# Antibody Fv variants against a Cellulosilyticum lasso peptide biosynthesis PqqD family chaperone

Target: MKKEKKLFGKEQLTLQSIVIQKKEMYLTDLDEDKVMMDLDSGNYYALNSVGASIWEAIEEAISIEAVVQKLMDEYEVEQDVCTSQVINYLQLLYNSDLIMSMN

Starting Fv, numbered sequentially along each chain: VH: EVQLVESGGGLVQPGGSLRLSCVASGFTFSDYGMNWVRQAPGKGLEWLSYISDDGSTIYYADSVKGRFTISRDNAKNSMYLQMNSLRAEDTAVYYCVRGDINDLIVSEENYKKSWGQGTLVTVSS VL: DIVMTQSPLSLPVTPGEPASISCRSSQSPSFIRYIYLDWYLQKPGQSPQLLIYLKSLRLSGVPDRFSGSGSGTDFTLKISRVEAEDVGVYYCMQNNNGLTFGQGTRLEIK

Backbone model:
């Protein structure tokens, strides 16, 4: 009810959504993990290698369904787990204005 | 220049109530989530509650759920903690803390986390 | 329901010697998200201050004798050469829809 008015970006992403990076980031390694730096804002974003693969996959416009399929080809993960975690992760990036929805 | 100033601490009897305030300055208060953290004398840090920037998301630690209520008034750059049914184990220094509670997406300002000086609450008969 | 477990809880150190503090999270790792861990120092009579964030990044102004590392659920803070100003209680902390602190490790000069 009250929360519906507070969604950043106004839309909820779905498997059919087309997404793309909104701005370039500086990636660096942190042990086995990655950190993205937005040098303009000074913000940091923590990623594991899977998160970095997602970020790389959306360098060009791509559907979330295709992102999920790419990860299913690369990693051993249940489809429903992969789908829900990818959508939730991309939604957070979208709400943080780091990616755009083309639809 | 980020400043967080807690107030409202004092001596209170068991079963009593107290309302703590945290006044913020030096940043845009309405852009940040806020926390209450306490420390009993000689003990470690215990997180109590979080409230999101617009107040729409609130979390409580199990130890205070149902007794404490977090709130904020962005027009006054203030956060509050209403403490009811106080117990001796609630005796502590109470800190307001600016910052995120998730590790997926962070900002430099949230990771610096700003702490107030604390206000002492003593619950004693 | 996440617990952060520090070891040791008390750490007497001779000045100039190294110190090492361990922290373990009870949270299981997820497919996309890692456990990232912060280290705080609370000097006597002061509020806690951040030293290390995102496991191993030093906050600006923190001496390079402090370093953090770890993987999975196991994390370590090292001080290569302890100085008198390093006295205090060290806490590890994890974000997890709340702030979960370890019990604290009291570092003392012996």
């Amino acid at each position: 009810m009250k929360k519906e008015k507070k969604l950043f970006g106004k839309e909820q992403l779905t498997l059919q959504s087309i997404v793309i990076q909104k701005k370039e980031m500086y990636l660096t390694d942190l042990d086995e993990d990655k950190v993205m730096m937005d040098l303009d804002s000074g913000n940091y974003y923590a990623l594991n290698s899977v998160g970095a693969s997602i970020w790389e996959a959306i360098e060009e416009a791509i559907s979330i369904e295709a992102v999920v399929q790419k990860l299913m080809d690369e990693y051993e993960v249940e489809q429903d787990v992969c789908t829900s975690q990818v959508i939730n992760y991309l939604q957070l990036l979208y709400n943080s204005d780091l990616i755009m929805s083309m639809n | 220049e980020v400043q967080l100033v807690e107030s409202g601490g004092g001596l209170v009897q068991p079963g009593g109530s107290l309302r703590l305030s945290c006044v913020a300055s030096g940043f845009t208060f309405s852009d940040y989530g806020m926390n209450w953290v306490r420390q009993a004398p000689g003990k470690g840090l215990e997180w109590l509650s979080y409230i999101s920037d617009d107040g729409s998301t609130i979390y409580y630690a199990d130890s205070v759920k149902g007794r404490f209520t977090i709130s904020r008034d962005n027009a006054k750059n203030s956060m509050y903690l209403q403490m009811n049914s106080l117990r001796a184990e609630d005796t502590a220094v109470y800190y307001c803390v600016r910052g995120d509670i998730n590790d997926l997406i962070v900002s430099e300002e949230n990771y610096k986390k700003s702490w107030g000086q604390g206000t002492l609450v003593t619950v004693s008969s | 329901d996440i617990v952060m477990t520090q070891s040791p809880l008390s750490l007497p150190v001779t000045p100039g010697e190294p110190a090492s503090i361990s922290c373990r999270s009870s949270q299981s790792p997820s497919f996309i998200r890692y456990i990232y861990l912060d280290w705080y120092l609370q000097k006597p009579g002061q509020s806690p201050q951040l030293l290390i964030y995102l496991k191993s990044l030093r906050l600006s102004g923190v001496p390079d004798r402090f370093s953090g590392s770890g993987s999975g659920t196991d994390f370590t803070l090292k001080i290569s050469r302890v100085e008198a100003e390093d006295v205090g209680v060290y806490y590890c902390m994890q974000n997890n829809n709340g702030l979960t602190f370890g019990q604290g490790t009291r570092l003392e000069i012996k």

All structures and effects described here are computed predictions, plausible but never checked by experiment.

## The VL loops and their neighbors

With VL p.Tyr36Thr, the first variant was predicted to match its parent, the starting Fv, which was kept. VL Tyr36 had rested on target Ala46, while threonine made no steady contact and VL Tyr34 picked up target Leu47. The ring at VL 36 therefore seemed dispensable.

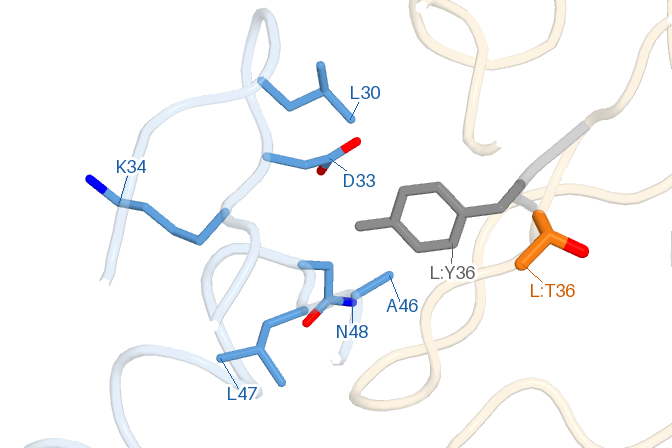
VL p.Tyr36Thr near target Ala46 and Leu47, with the old side chain gray, the new one orange and target residues blue. In every panel, a dashed line is a polar contact in that particular model; the text counts only contacts that most of the models share.

Modelling placed VL p.Phe31Asn with VL p.Tyr53Ile far below the parent. No reliable pose emerged. VL Phe31 had nestled among target Val50, Leu71, Tyr75, Val77 and Cys82, whereas VL Tyr53 only grazed target Tyr44. A small polar amide in that greasy pocket was the likelier culprit, though neither change was tried alone.

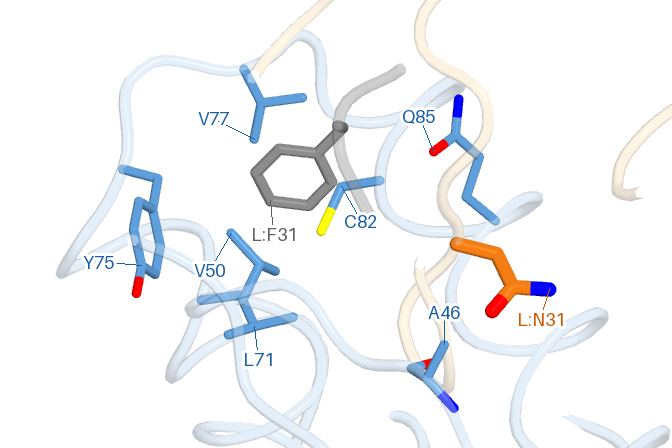
VL p.Phe31Asn laid onto the parent's pose, near target Val50, Leu71, Tyr75 and Val77.

The variant with VL p.Tyr34His and VL p.Leu54Ile was expected to bind about as well as the parent and was not adopted. In a shifted pose, histidine preserved the hydrogen bond to target Asp33 and traded packing on Asn48 for Ala46. VL Ile54 lost leucine's contact with target Val35, at no apparent net cost.

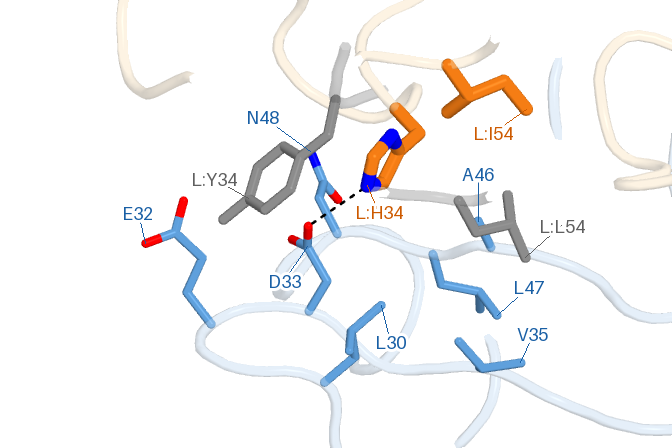
VL p.Tyr34His and VL p.Leu54Ile near target Asp33, Val35 and Ala46.

For VH p.Ser107Leu, VH p.Glu108Ser and VL p.Ile32Trp together, the prediction was a large loss of affinity. The complex could not be placed with confidence. The old VH residues had lain around target Asn43, while VL Ile32 had fitted among target Ile54, Gln85, Val86 and Tyr89. Tryptophan may have been too bulky for that recess.

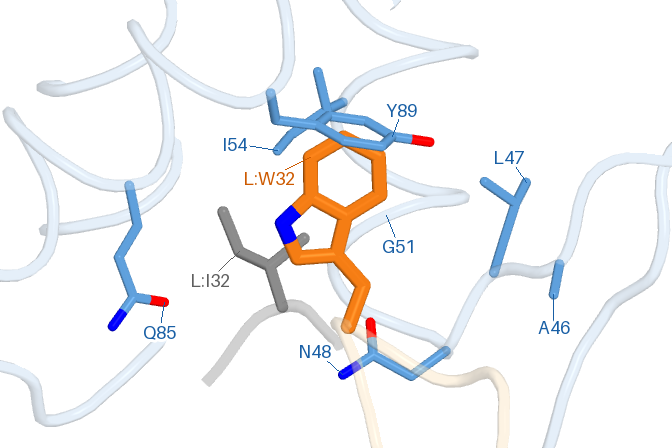
VL p.Ile32Trp laid onto the parent's pose, near target Ile54, Gln85 and Tyr89.

Predicted binding after VL p.Tyr34Pro and VL p.Ser56Thr was much stronger, and this variant became the parent. Proline gave up the hydrogen bond to target Asp33 and sat against Ala46 and Leu47. VL Thr56 met target Asp31, where serine had only brushed Leu30. The pose moved, bringing VH Val106 onto target Tyr45 and Ala46. Proline may have stiffened CDR-L1 in a useful shape, but the credit belonged to the pair.

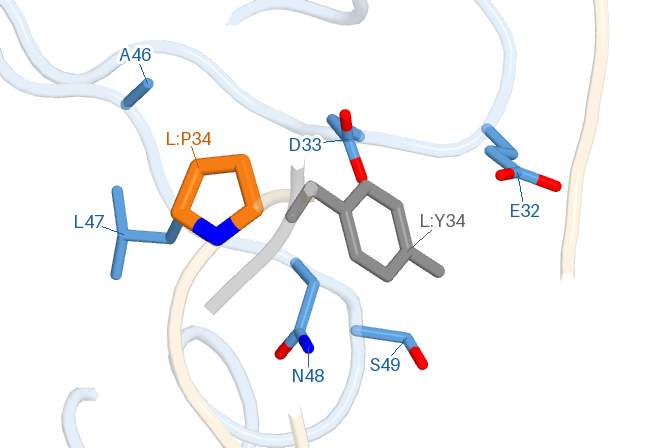
VL p.Tyr34Pro near target Asp33, Ala46 and Leu47.

## The VH loops and the strand around target Tyr44

The combination of VH p.Asp53Ser, VH p.Asp103Gln and VH p.Val106Met was predicted to be beneficial for binding, and all three were carried forward. Methionine retained valine's backbone hydrogen bond to target Tyr44 and its packing on Tyr44, Tyr45 and Ala46, and also reached Val35. That longer nonpolar reach was a plausible cause. VH Ser53 and VH Gln103 made no steady contacts, although removing two negative charges could also have mattered.

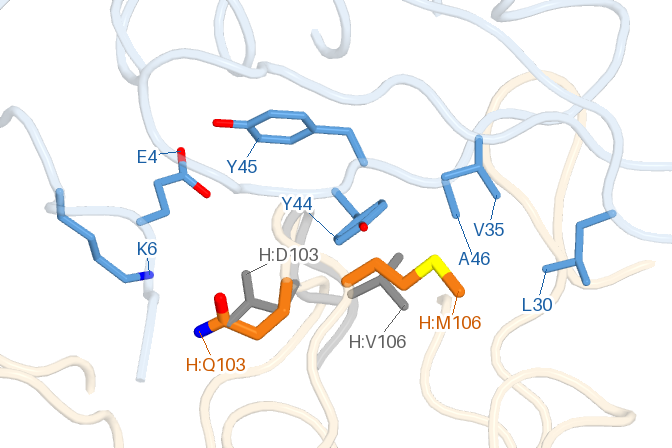
VH p.Val106Met and VH p.Asp103Gln, with target Val35, Tyr44, Tyr45 and Ala46.

With VH p.Leu104Asn, VH p.Ser107Trp and VH p.Asn110Asp in place, the parent was expected to remain the better binder. VH Leu104 had packed against target Tyr45, Leu92 and Leu93, which asparagine hardly touched in the shifted pose. VH Trp107 gained the target's N-terminal residues and a hydrogen bond to Asn43, and VH Asp110 paired with target Lys3. Contacts on a probably mobile tail apparently could not replace hydrophobic burial.

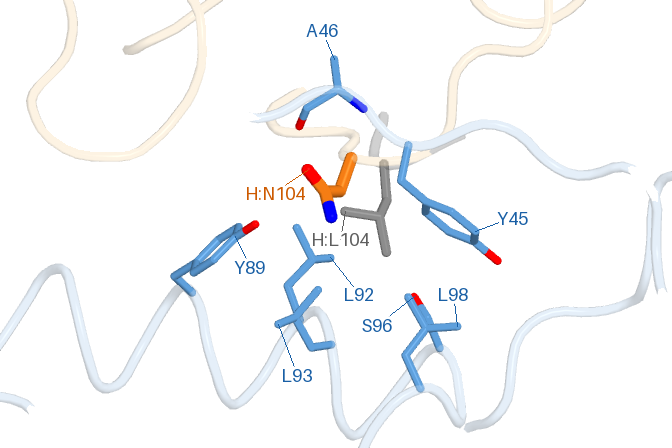
VH p.Leu104Asn near target Tyr45, Leu92 and Leu93.

The calculations put VH p.Ser107Asp level with the parent, so serine stayed. Neither side chain engaged the target steadily, suggesting an exposed position, and renewed contact between VL Phe31 and target Leu71 brought no evident benefit.

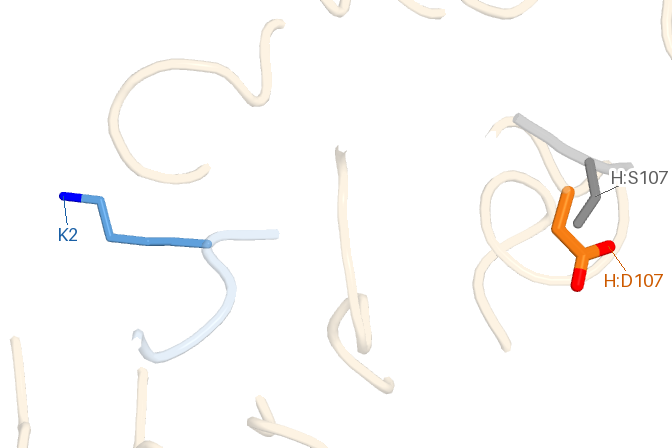
VH p.Ser107Asp with target Lys2.

The variant carrying VH p.Asp31Tyr, VH p.Asp54Phe and VH p.Met106Asn was predicted to bind worse than the parent. The new aromatics found target Gly9, Asn95, Gln12 and Gln91, but the salt bridge from VH Asp31 to target Lys3 vanished. VH Asn106 hydrogen-bonded to the backbone of target Gly42 and Tyr44 while abandoning Val35, Tyr45 and Ala46. As the pose shifted, VH Leu104 also left target Leu92. Peripheral gains seemed a poor trade for this central packing.

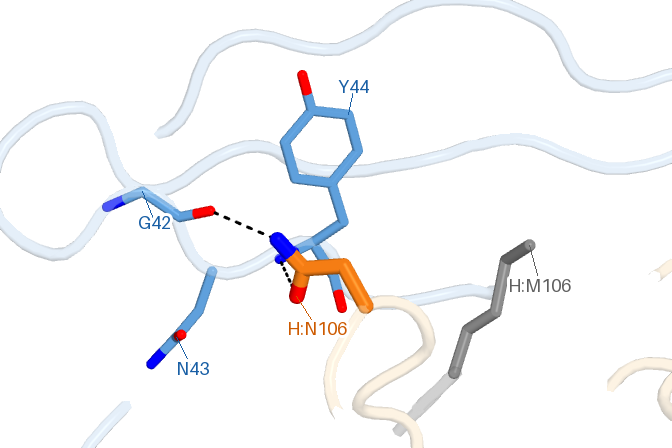
VH p.Met106Asn near target Gly42, Asn43 and Tyr44, with the parent laid onto the new pose.

## CDR-L1, the VH loops and the target helices

VH p.Ile105Val with VL p.Phe31Ile gave a predicted loss of affinity. VH Val105 still touched target Tyr45 and added Asn43. In the altered pose, VL Ile31 held target Val77 and Gln85 but lost Val50, Tyr75 and Cys82, despite a new backbone hydrogen bond to Gln85. Being hydrophobic was perhaps not enough without the length of a phenyl ring.

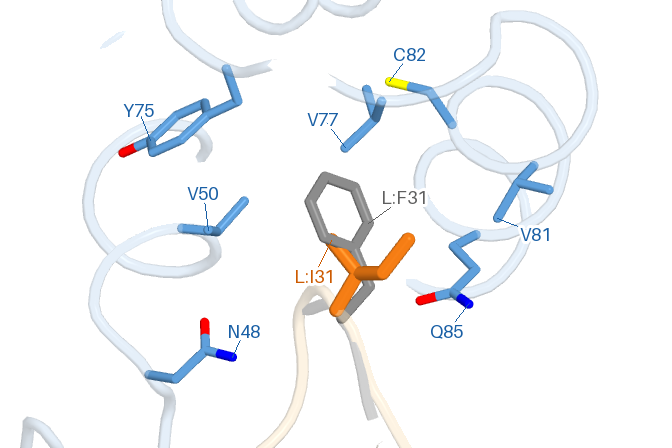
VL p.Phe31Ile near target Val50, Tyr75, Val77 and Cys82.

Computed binding after VH p.Ser56Asn was about the same, and the parent stood. This CDR-H2 position had no lasting target contact with either residue.

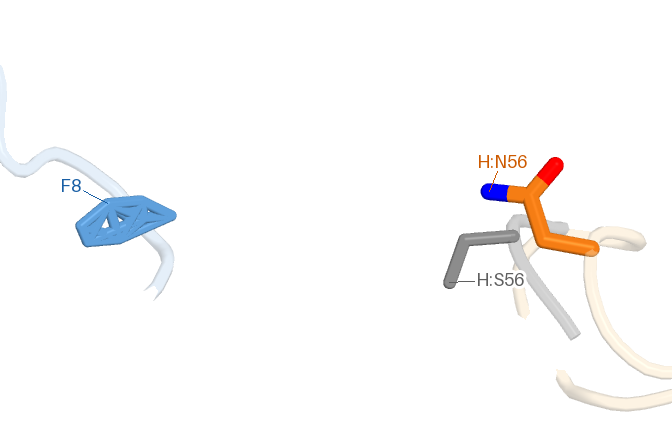
VH p.Ser56Asn with target Phe8.

Together, VH p.Asn102Phe, VL p.Pro34Val and VL p.Lys55Tyr were expected to be very detrimental to binding. No trustworthy pose remained. In the parent, VH Asn102 had skimmed target Leu92, VL Pro34 had rested on target Ala46 and Leu47, and VL Lys55 had formed salt bridges with target Glu32 and Asp33. Added bulk, altered loop shape or lost charge could each have contributed.

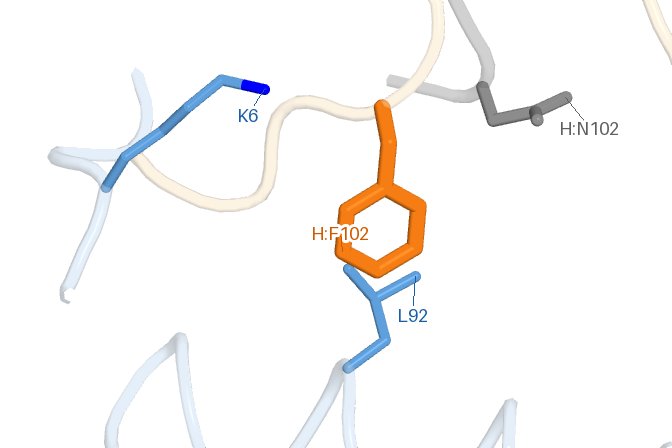
VH p.Asn102Phe laid onto the parent's pose, near target Lys6 and Leu92.

With VL p.Arg33Phe, the variant was predicted to outperform the parent, and it took over that role. Phenylalanine kept the backbone hydrogen bond to target Asn48 and extended arginine's contact with Tyr89 to Asn88 and Leu92. A neutral ring presumably suited this largely nonpolar helix face better than a charged chain. The pose adjusted too, settling VH Asn102 on target Leu92 and VH Leu104 on target Tyr89.

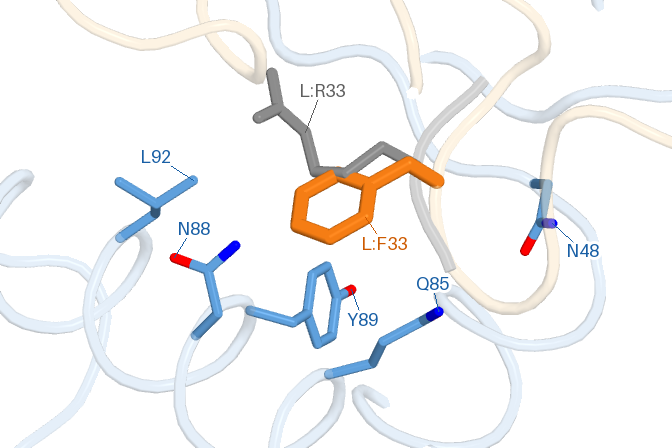
VL p.Arg33Phe near target Asn88, Tyr89 and Leu92.

Modelling put the set of VH p.Asn102Ser, VL p.Phe33Asn and VL p.Lys55Tyr far below the new parent. VH Ser102 lost asparagine's hydrogen bonds to target Ser96 and the Leu92 backbone. VL Asn33 kept its backbone bond but none of the helix packing, and VL Tyr55 replaced the salt bridges with a hydrogen bond and packing on target Asp33. The pose shifted, and the damage may have been cumulative.

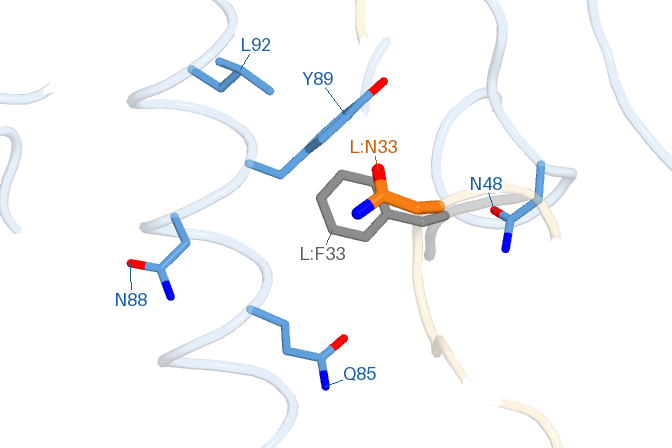
VL p.Phe33Asn near target Asn88, Tyr89 and Leu92.

The VH p.Asn102Thr variant was predicted to bind less well than the parent. Threonine only grazed target Leu92 and made neither the hydrogen bond to its backbone nor that to Ser96. Like serine, it apparently lacked the reach and geometry of the amide.

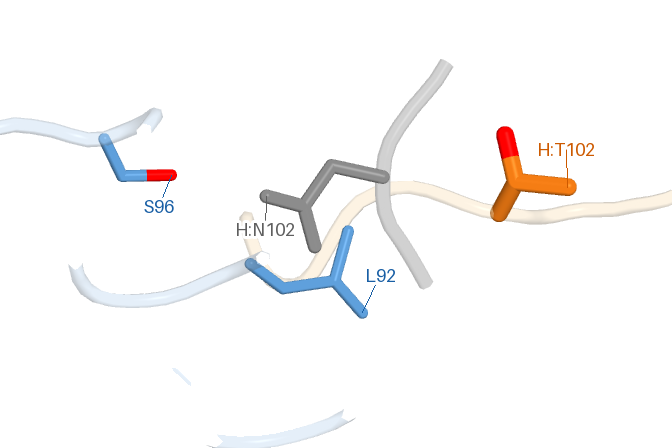
VH p.Asn102Thr near target Leu92 and Ser96.

For VL p.Pro34Val alone, the prediction was a severe loss of affinity. Proline had packed on target Ala46 and Leu47, but valine yielded no dependable pose, which could also account for the earlier triple variant containing it. Tyrosine and histidine had both allowed docking in the starting background, so valine's branching near the backbone may have hurt as well as the loss of proline's constraint.

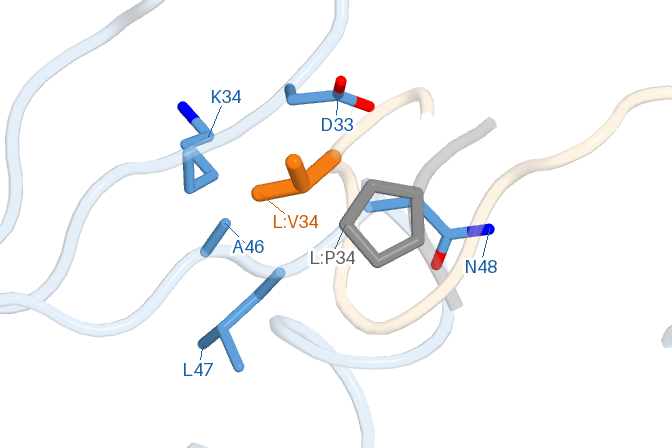
VL p.Pro34Val laid onto the parent's pose, near target Ala46, Leu47 and Asn48.

Modelled binding after VH p.Asp31His, VH p.Leu104Ser and VL p.Leu57Asn was much weaker. VH Ser104 lost leucine's packing on target Tyr89, Leu92 and Leu93 and its backbone hydrogen bond to Ala46. VL Asn57 let go of target Leu30, while VH 31 had little contact either way. The pose moved and VH Asn102 lost target Ser96. Replacing both leucines with polar residues was the likeliest cause.

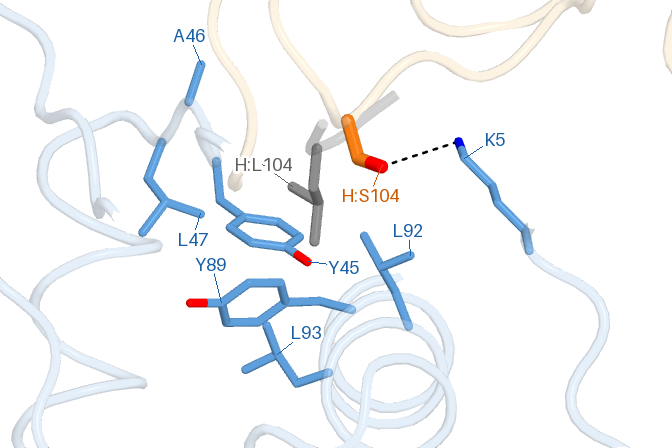
VH p.Leu104Ser near target Ala46, Tyr89, Leu92 and Leu93.

Combining VH p.Leu104Lys, VL p.Phe31Val and VL p.Phe33Asn was predicted to be highly detrimental to binding. No convincing pose was found. The changes put a charge where leucine had met target Leu92 and Leu93, shrank the side chain in the Val50 pocket and removed the ring beside Tyr89. Their separate costs could not be resolved.

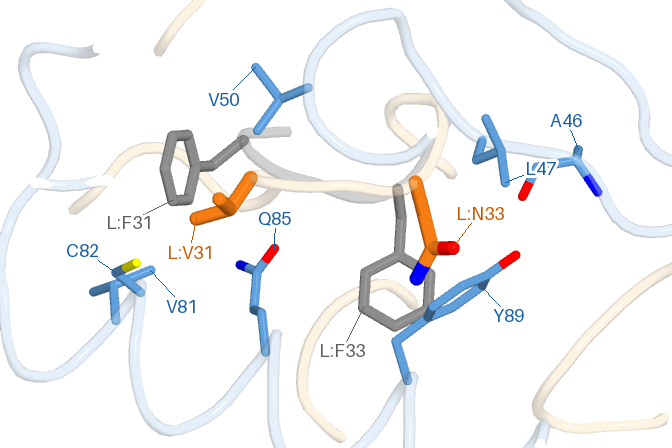
VL p.Phe31Val and VL p.Phe33Asn near target Val50, Cys82 and Tyr89.

## The interface as a whole

The best design was the VL p.Arg33Phe variant, which also carried VL p.Tyr34Pro, VL p.Ser56Thr, VH p.Asp53Ser, VH p.Asp103Gln and VH p.Val106Met. It had a confidently modelled interface and was predicted to bind far better than the starting Fv.

Final Fv: VH: EVQLVESGGGLVQPGGSLRLSCVASGFTFSDYGMNWVRQAPGKGLEWLSYISSDGSTIYYADSVKGRFTISRDNAKNSMYLQMNSLRAEDTAVYYCVRGDINQLIMSEENYKKSWGQGTLVTVSS VL: DIVMTQSPLSLPVTPGEPASISCRSSQSPSFIFPIYLDWYLQKPGQSPQLLIYLKTLRLSGVPDRFSGSGSGTDFTLKISRVEAEDVGVYYCMQNNNGLTFGQGTRLEIK

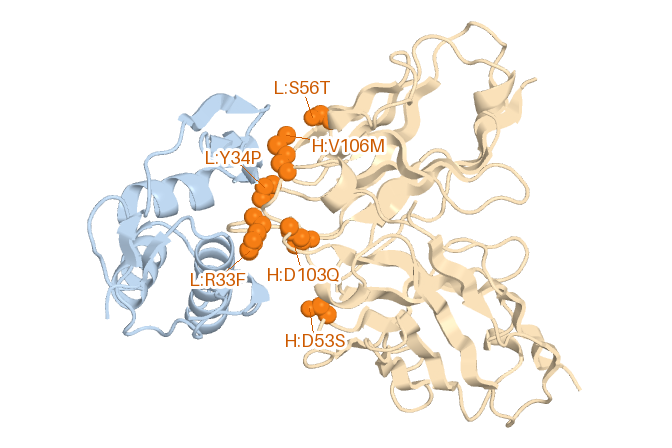
The final complex, with the target pale blue, the Fv pale orange and side chains that differ from the start as orange spheres.

The predictions favored a closely fitted hydrophobic CDR-L1, held to target Asn48 through its backbone. That meant phenylalanine at VL 31 for the Val50 pocket, isoleucine at VL 32 beside target Ile54 and Val86, phenylalanine at VL 33 against target Tyr89 and Leu92, and proline at VL 34.

In CDR-H3 they favored an amide at VH 102 for target Ser96 and the Leu92 backbone, leucine at VH 104 on the same helix, and nonpolar residues along the target's Tyr44 strand, with isoleucine at VH 105 and methionine at VH 106. At the rim, VL Lys55 complemented target Glu32 and Asp33, and VL Leu57 covered target Leu30, though neither was tested alone.

The models disfavored valine at VL 34, threonine at VH 102, and combinations that made the hydrophobic anchors polar, smaller or much bulkier. Extra peripheral contacts did not make up for lost central packing, and the single changes at VL 36, VH 56 and VH 107 made little predicted difference.